How does a nanobody hold on to a surface where charged and greasy side chains lie side by side? Burying a charge costs its contact with water, while covering a hydrophobic patch pays only if the shapes match. Our site, a set of helices and loops on the Rho GTPase-activating protein gacQ from Dictyostelium discoideum, poses both problems. All the structures and binding outcomes here are computed predictions, and none is measured.

Here is the target: GSLPFLFEEELPTILVQTIDYLQLFGLQTPGIFRENGSLASIQSYRSLYDNDKPVNFPPHEAHVVASLLKAYLRELKVPLCTFEHYDMFIACESIADEKVKVELLKKVIAHLPPFNRKVMKYIFSFLQKVVENSNVNKMTPDALSIVFLPTILRPQANTDLEILQFTVEDSKSTKTLMSSILLNYDEIF

And here is the starting nanobody: EVQLVESGGGLVQPGGSLRLSCAASGFNFMSSYAIHWVRRAPGKGEELVARIYPTSGSTYYADSVKGRFTISADISKNTAYLQMNSLRVEDTAVYYCARGWDQVYGGSTYSLFDHWGQGTLVTVSS

Modelled complex:
């Protein structure tokens, strides 16, 4: 007979389609993930996905597609890194020894729900390509810490204003998490 | 180490013009940061006036200044500018240069700032 397999859910269509587009059209786009696309376009595409309608991204829409990916991640009821593990991720930032930090990050990520870890692995594989093109797109791990990390790592908050305030606060205190995960991708995942 | 230094403020009559400058150091405009002009009128809160992403040239203007103010950036000088034409008394404010980024959340666009200049005073008075 065949070897036993654990069945996992397929990656969400919106995640695959946005990342596929960005791998083709976004890696050379200055300010990708930092500059926002048209709010009207973002909301229109969200509506199409919400109603299971076909989505076709026209050329030259990298900022809209990047904004849509971030909106998808930010609007998950429980963030990708989960509320339960938030403090552990933040604690990793304060560890001075890089080797110890990476070992703890590996453990924290390994304890995420299996589907969350699968999605993180997929996203960070793509973000490595963004960073590899940073000479053109200007999106370093430090820049991604500011604009991307908040979409996947946040504490519980009661209001949208609190979420935005935590985003600015965390941008000042979580400067190395992105680079540590990206530079040690193969060890961590 | 990030610094933003505004200049060009002063006293001007209604209908006049001024050009504000924001000289940046500690980071490069060839980054993906946006540069914002924010103003605070006496007894009033902060108002986002204009924003530019220097790498793409993408701009935003508040309705109150659209058609009268122009934001620009000179990447080689690491300096942003606000050209203010047809000035009105209600434009009187301290104008701040701020570094940050715009973020869409909950159907709205928010400007988030991590560094501010000290401001330059613009007074429009007859």
């Amino acid at each position: 007979g065949s070897l036993p397999f654990l069945f996992e859910e397929e990656l969400p269509t919106i995640l695959v389609q946005t990342i596929d587009y960005l791998q083709l059209f976004g890696l050379q786009t200055p300010g990708i993930f930092r500059e926002n696309g048209s709010l009207a376009s973002i909301q229109s595409y969200r509506s199409l996905y919400d109603n299971d309608k076909p989505v076709n991204f026209p050329p030259h829409e990298a900022h809209v597609v990047a904004s849509l990916l971030k909106a998808y991640l930010r609007e998950l009821k429980v963030p990708l890194c989960t509320f339960e593990h938030y403090d552990m991720f933040i604690a990793c930032e304060s560890i001075a020894d890089e080797k110890v930090k990476v070992e703890l990050l590996k453990k924290v990520i390994a304890h995420l729900p299996p589907f969350n870890r699968k999605v993180m692995k997929y996203i960070f594989s793509f973000l490595q390509k963004v960073v590899e093109n940073s000479n053109v797109n200007k999106m370093t791990p430090d820049a991604l810490s500011i604009v991307f990390l908040p979409t996947i790592l946040r504490p519980q908050a009661n209001t949208d204003l609190e979420i935005l305030q935590f985003t600015v606060e965390d941008s000042k205190s979580t400067k190395t998490l992105m680079s540590s995960i990206l530079l040690n991708y193969d060890e961590i995942f | 180490e990030v610094q933003l230094v505004e200049s060009g403020g002063g006293l001007v009559q209604p209908g006049g013009s001024l050009r504000l400058s924001c000289a940046a150091s500690g980071f490069n405009f060839m980054s993906s940061y946006a540069i914002h002009w924010v103003r605070r009128a006496p007894g009033k809160g902060e108002e986002l006036v204009a924003r530019i992403y220097p790498t793409s040239g993408s701009t935003y203007y508040a309705d109150s200044v659209k058609g009268r103010f122009t934001i620009s950036a000179d990447i080689s000088k690491n300096t942003a500018y606000l050209q203010m034409n047809s000035l009105r008394v209600e434009d009187t404010a301290v104008y701040y240069c701020a570094r940050g980024w715009d973020q869409v959340y909950g159907g709205s666009t928010y400007s988030l700032f991590d560094h501010w200049g000290q401001g330059t005073l613009v007074t429009v008075s007859s």

Numbering runs sequentially along each chain, following no antibody convention. Mutations are always in the binder, and each candidate is made from and compared with the best so far, the working design.

We begin in CDR3 with W101V+V104Q. The start has no reliable pose, so we cannot say what Trp101 and Val104 touch. The pair is probably disfavored by the calculation. It cannot be placed with confidence either, leaving no contacts to explain the result.

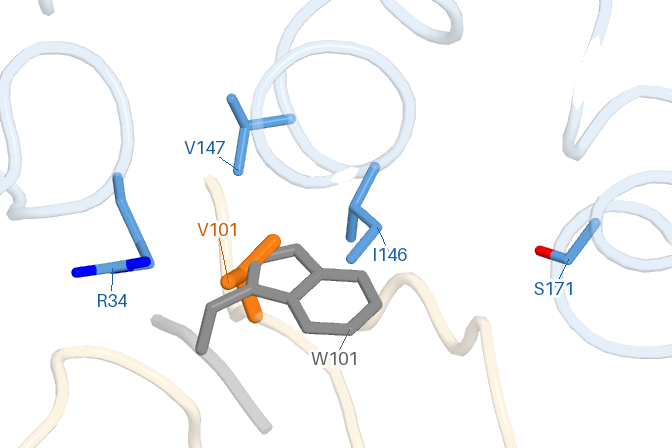
W101V is shown with target Arg34, Ile146, Val147 and Ser171, with the old side chain gray, the new one orange and the target's residues blue. These views use one predicted model apiece and draw its polar contacts as dashes; the text goes by what most predictions agree on, which may be fewer bonds.

Still from the start, Q103D+V104W+Y110W changes three CDR3 residues whose partners are unknown. This is probably a predicted loss. The pose remains uncertain, as does the reason, and we keep the start.

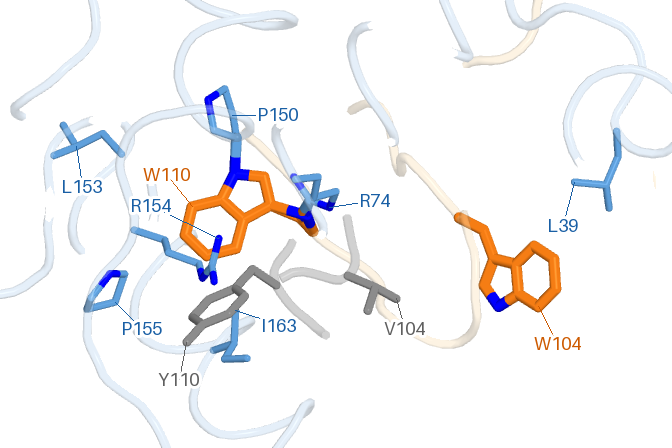
Y110W and V104W appear with target residues including Leu39, Arg74 and Ile163, with the old binder laid onto the new pose.

S31H+Y33E+G106R alters two CDR1 residues and one in CDR3, again with no known contacts. The predicted gain is large, and this becomes the working design. We now have a pose. Binder Glu33 forms a salt bridge with target Arg34 and rests against Ile146, while His31 only grazes Arg34. Binder Arg106 pairs with target Asp160 and has a backbone hydrogen bond with Glu75. Complementary charges on two loops plausibly fix the orientation, though no single mutation can take the credit.

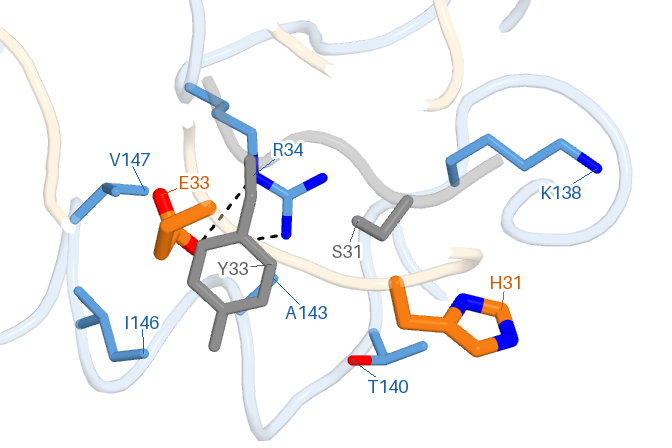
Y33E and S31H are shown with target residues including Arg34, Lys138 and Ile146.

Now consider Y105H+Y110M in CDR3. Tyr105 lies against target Arg74, Glu75 and Asp160, hydrogen bonding to the aspartate, and Tyr110 covers target Leu164. The candidate is far inferior by the score. No dependable pose survives, which suggests that at least one tyrosine supplies a fit its replacement cannot.

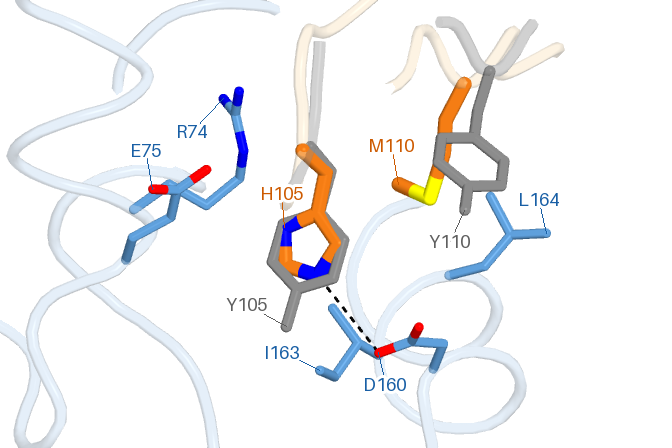
Y105H and Y110M appear with target Arg74, Glu75, Asp160, Ile163 and Leu164.

W101A+G107N changes the same loop. Trp101 sits on target Ile146, Val147 and Ser171, and Gly107 has a backbone hydrogen bond with target Gln43. The calculation strongly disfavors the pair, and the pose becomes uncertain. Stripping an indole from a hydrophobic patch could do that, but so could replacing a flexible glycine.

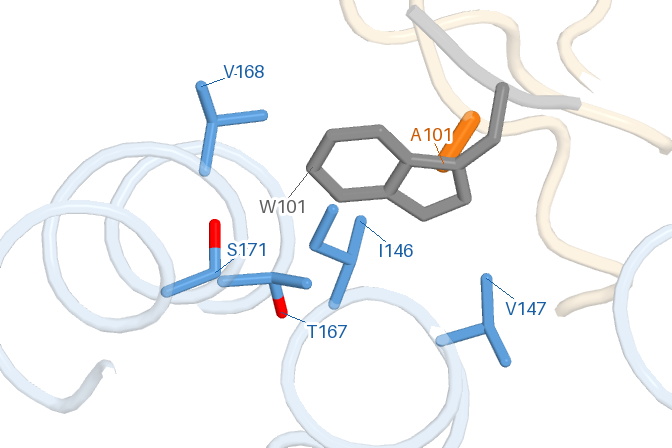
W101A is shown with target residues including Ile146, Val147 and Ser171.

What about G107N alone, replacing that glycine beside target Gln43? The score is essentially unchanged, and the working design stays. Asn107 merely brushes target Leu39, Gln43 and Arg46, while binder Arg106 picks up a backbone hydrogen bond with Gln43. The glycine seems dispensable, which points to W101A as the likely cause of the previous loss.

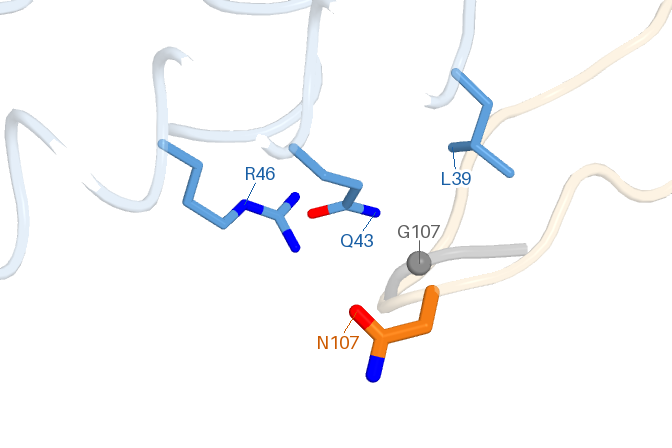
G107N appears with target Leu39, Gln43 and Arg46.

T55Y+G107D changes that glycine again, along with CDR2 Thr55, which touches target Lys138. This candidate is superior by the score, and both mutations are carried forward. Tyr55 spreads across target Pro30, Gly31, Arg34, Glu35 and Lys138 and hydrogen bonds to Glu35. Binder Met30 and His31 also reach Lys138, although a few contacts elsewhere lapse. Asp107 hardly meets the target, so the broad ring with its polar tip is the likelier contributor, but it is never tested alone.

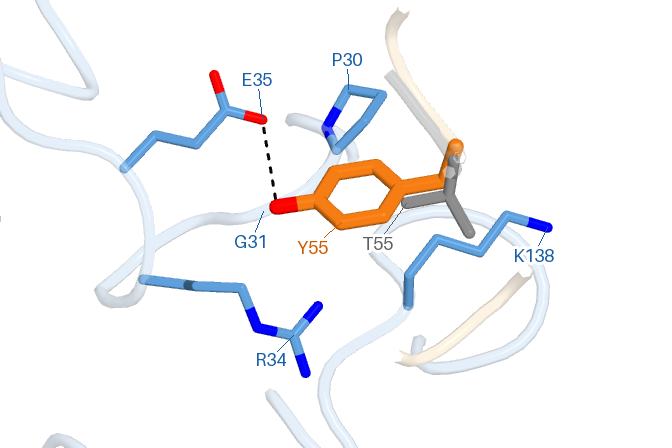
T55Y is shown with target Pro30, Gly31, Arg34, Glu35 and Lys138.

Toward the end of CDR3, D114Y replaces an aspartate that leans on target Lys172 and shares a backbone hydrogen bond with it. The calculation has no real preference, so Asp114 stays. The tyrosine touches target Ile146 and Lys172 without that bond, perhaps an even trade.

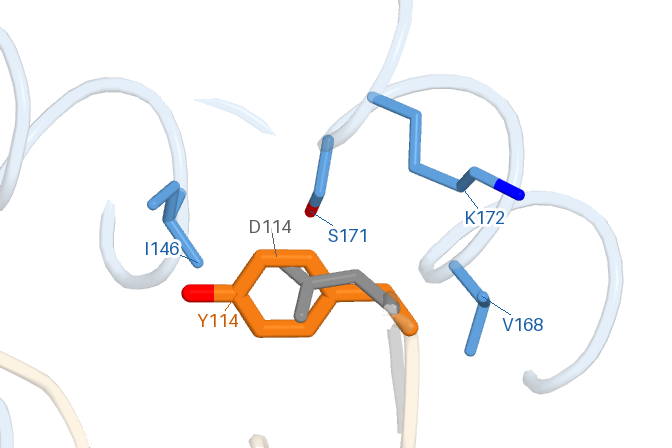
D114Y appears with target Ile146, Val168, Ser171 and Lys172.

T109F enlarges a CDR3 residue that only skims target Leu39. We see neither a predicted gain nor a loss, and keep the threonine. Phe109 settles against target Asn36 and Leu39, but binder Val104 loses those same partners. The contact appears to be handed over from one residue to another.

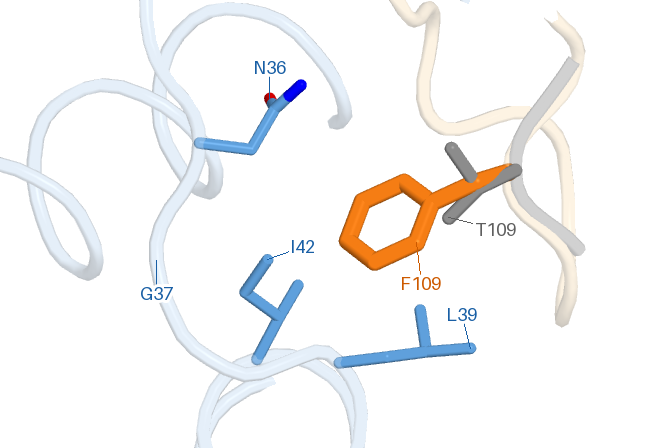
T109F is shown with target Asn36, Gly37, Leu39 and Ile42.

Q103E puts a charge on a CDR3 residue resting against target Arg74. The score stays about level, and the mutation is set aside. Glu103 does form salt bridges with target Lys70 and Arg74, but the cost of taking those charges out of water may cancel their attraction.

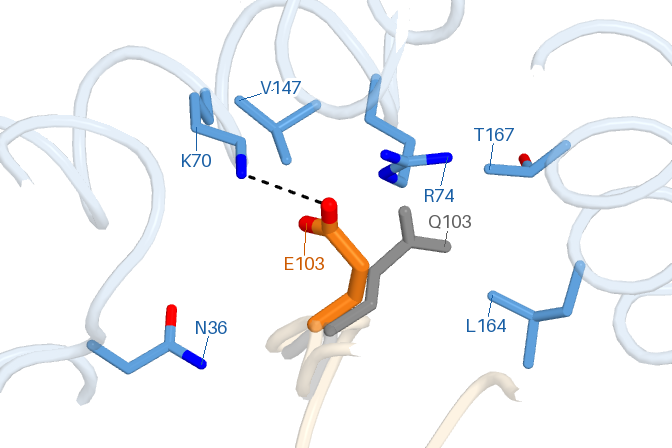
Q103E appears with target residues including Lys70, Arg74 and Leu164.

Q103M swaps the same glutamine, against target Arg74, for a nonpolar side chain of similar length. The calculation favors it, and it joins the working design. Met103 keeps the Arg74 contact and reaches target Leu164, while binder Trp101 regains target Ser171. With glutamine and glutamate about equal, this position seems to reward hydrophobic packing more than charge pairing.

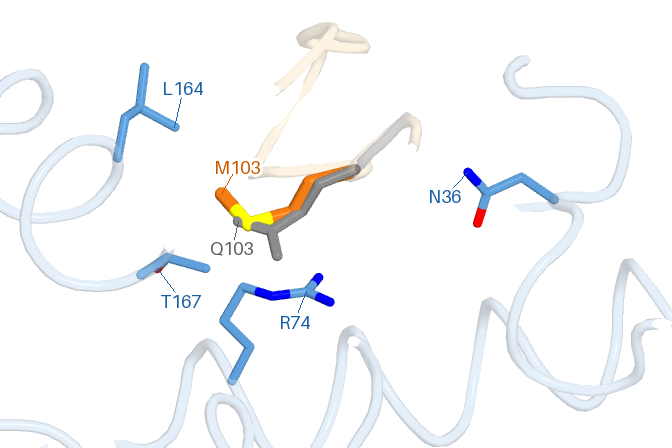
Q103M is shown with target Asn36, Arg74, Leu164 and Thr167.

R106Y+T109V+F113Y lies wholly in CDR3. Arg106 now has backbone hydrogen bonds with target Gln43, Arg46 and Glu75, plus its salt bridge to Asp160. Thr109 and Phe113 lightly touch target Leu39 and Val168, respectively. The result is a near tie by the score, and nothing is adopted. Tyr106 keeps only the bonds to Gln43 and Arg46, and Tyr113 remains peripheral. Meanwhile Val109 sits more fully on Leu39, and binder Asp107 hydrogen bonds to Gln43. Either these additions compensate, or the salt bridge matters less than it appears to.

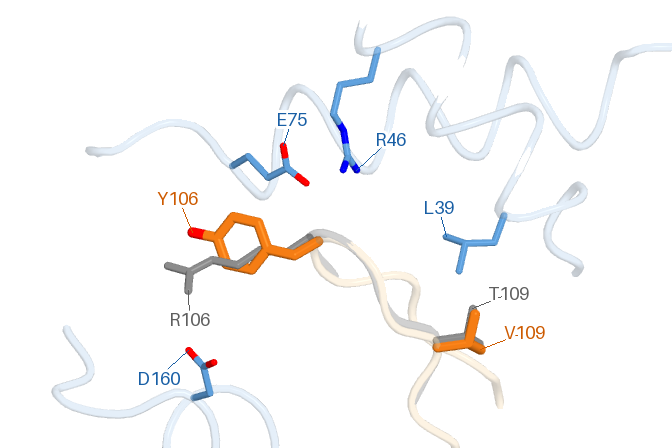
R106Y and T109V appear with target Leu39, Arg46, Glu75 and Asp160.

Back in CDR1, H31T replaces a histidine that contacts target Lys138 and Thr140 and has a backbone hydrogen bond with Arg34. The prediction hardly moves, so His31 remains. Thr31 retains only the backbone bond, suggesting that the ring adds little. Elsewhere, binder Tyr53 gains a hydrogen bond to the Arg34 backbone, while binder Ser56 loses its bond to target Glu35.

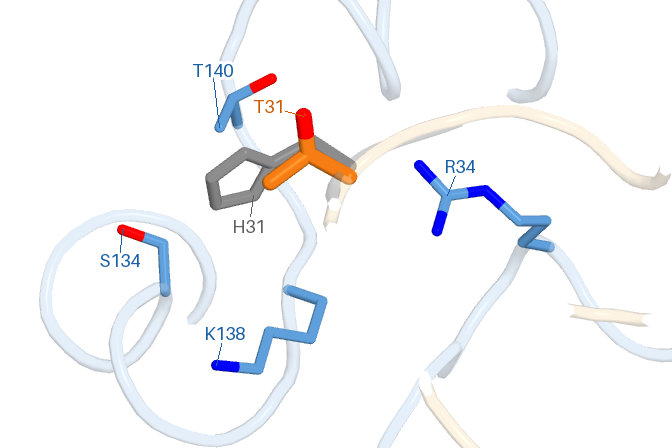
H31T is shown with target Arg34, Ser134, Lys138 and Thr140.

S56R+D102Q+T109F spans CDR2 and CDR3. Ser56 hydrogen bonds to target Glu35, Asp102 has a backbone hydrogen bond with target Asn36, and Thr109 grazes target Leu39. A large predicted loss follows, with no trustworthy pose. Because T109F alone is neutral in an earlier working design, suspicion falls on the longer side chains at 56 and 102, though we cannot separate them or exclude a combined effect.

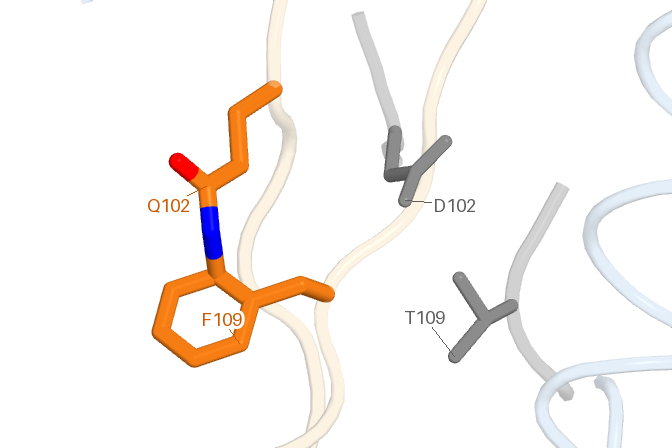
D102Q and T109F are shown with the old binder laid onto the new pose and no target residue near enough to draw.

The best design in the series therefore carries S31H+Y33E+T55Y+Q103M+G106R+G107D. It is far superior to the start by the score, and its interface is predicted with moderate confidence.

Here is its sequence: EVQLVESGGGLVQPGGSLRLSCAASGFNFMHSEAIHWVRRAPGKGEELVARIYPYSGSTYYADSVKGRFTISADISKNTAYLQMNSLRVEDTAVYYCARGWDMVYRDSTYSLFDHWGQGTLVTVSS

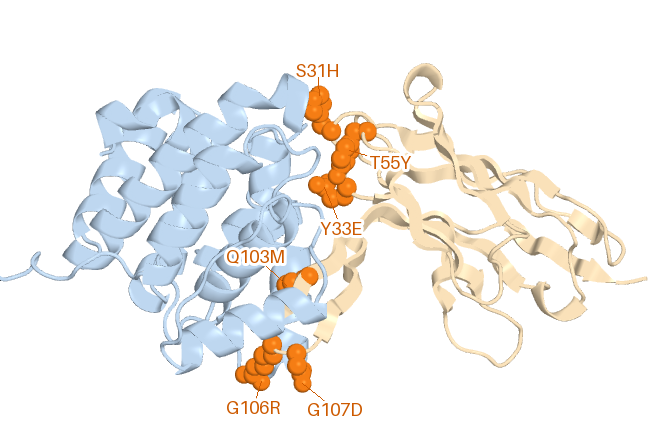
The whole complex is shown with the target pale blue, the binder pale orange and the side chains that differ from the start as orange spheres.

So what does this target want? Around target Arg34 and Glu35, the predictions favor a binder with an acid at 33 and a broad, hydrogen-bonding aromatic at 55, although each arrives alongside other mutations. In CDR3, they favor a large aromatic at 101 over target Ile146 and Val147, and a flexible hydrophobic side chain at 103 reaching target Leu164. They also favor keeping the tyrosines at 105 and 110, against target Asp160 and Leu164. Binder position 106 contributes backbone hydrogen bonds with either arginine or tyrosine, and positions 31, 107, 109 and 114 each tolerate a substitution.

The predictions argue against shrinking binder Trp101, replacing both of those tyrosines, or lengthening 56 and 102 together. And before you count on an extra salt bridge or a bigger ring, ask what water or neighboring contact it displaces, because here such additions often leave predicted binding where it was.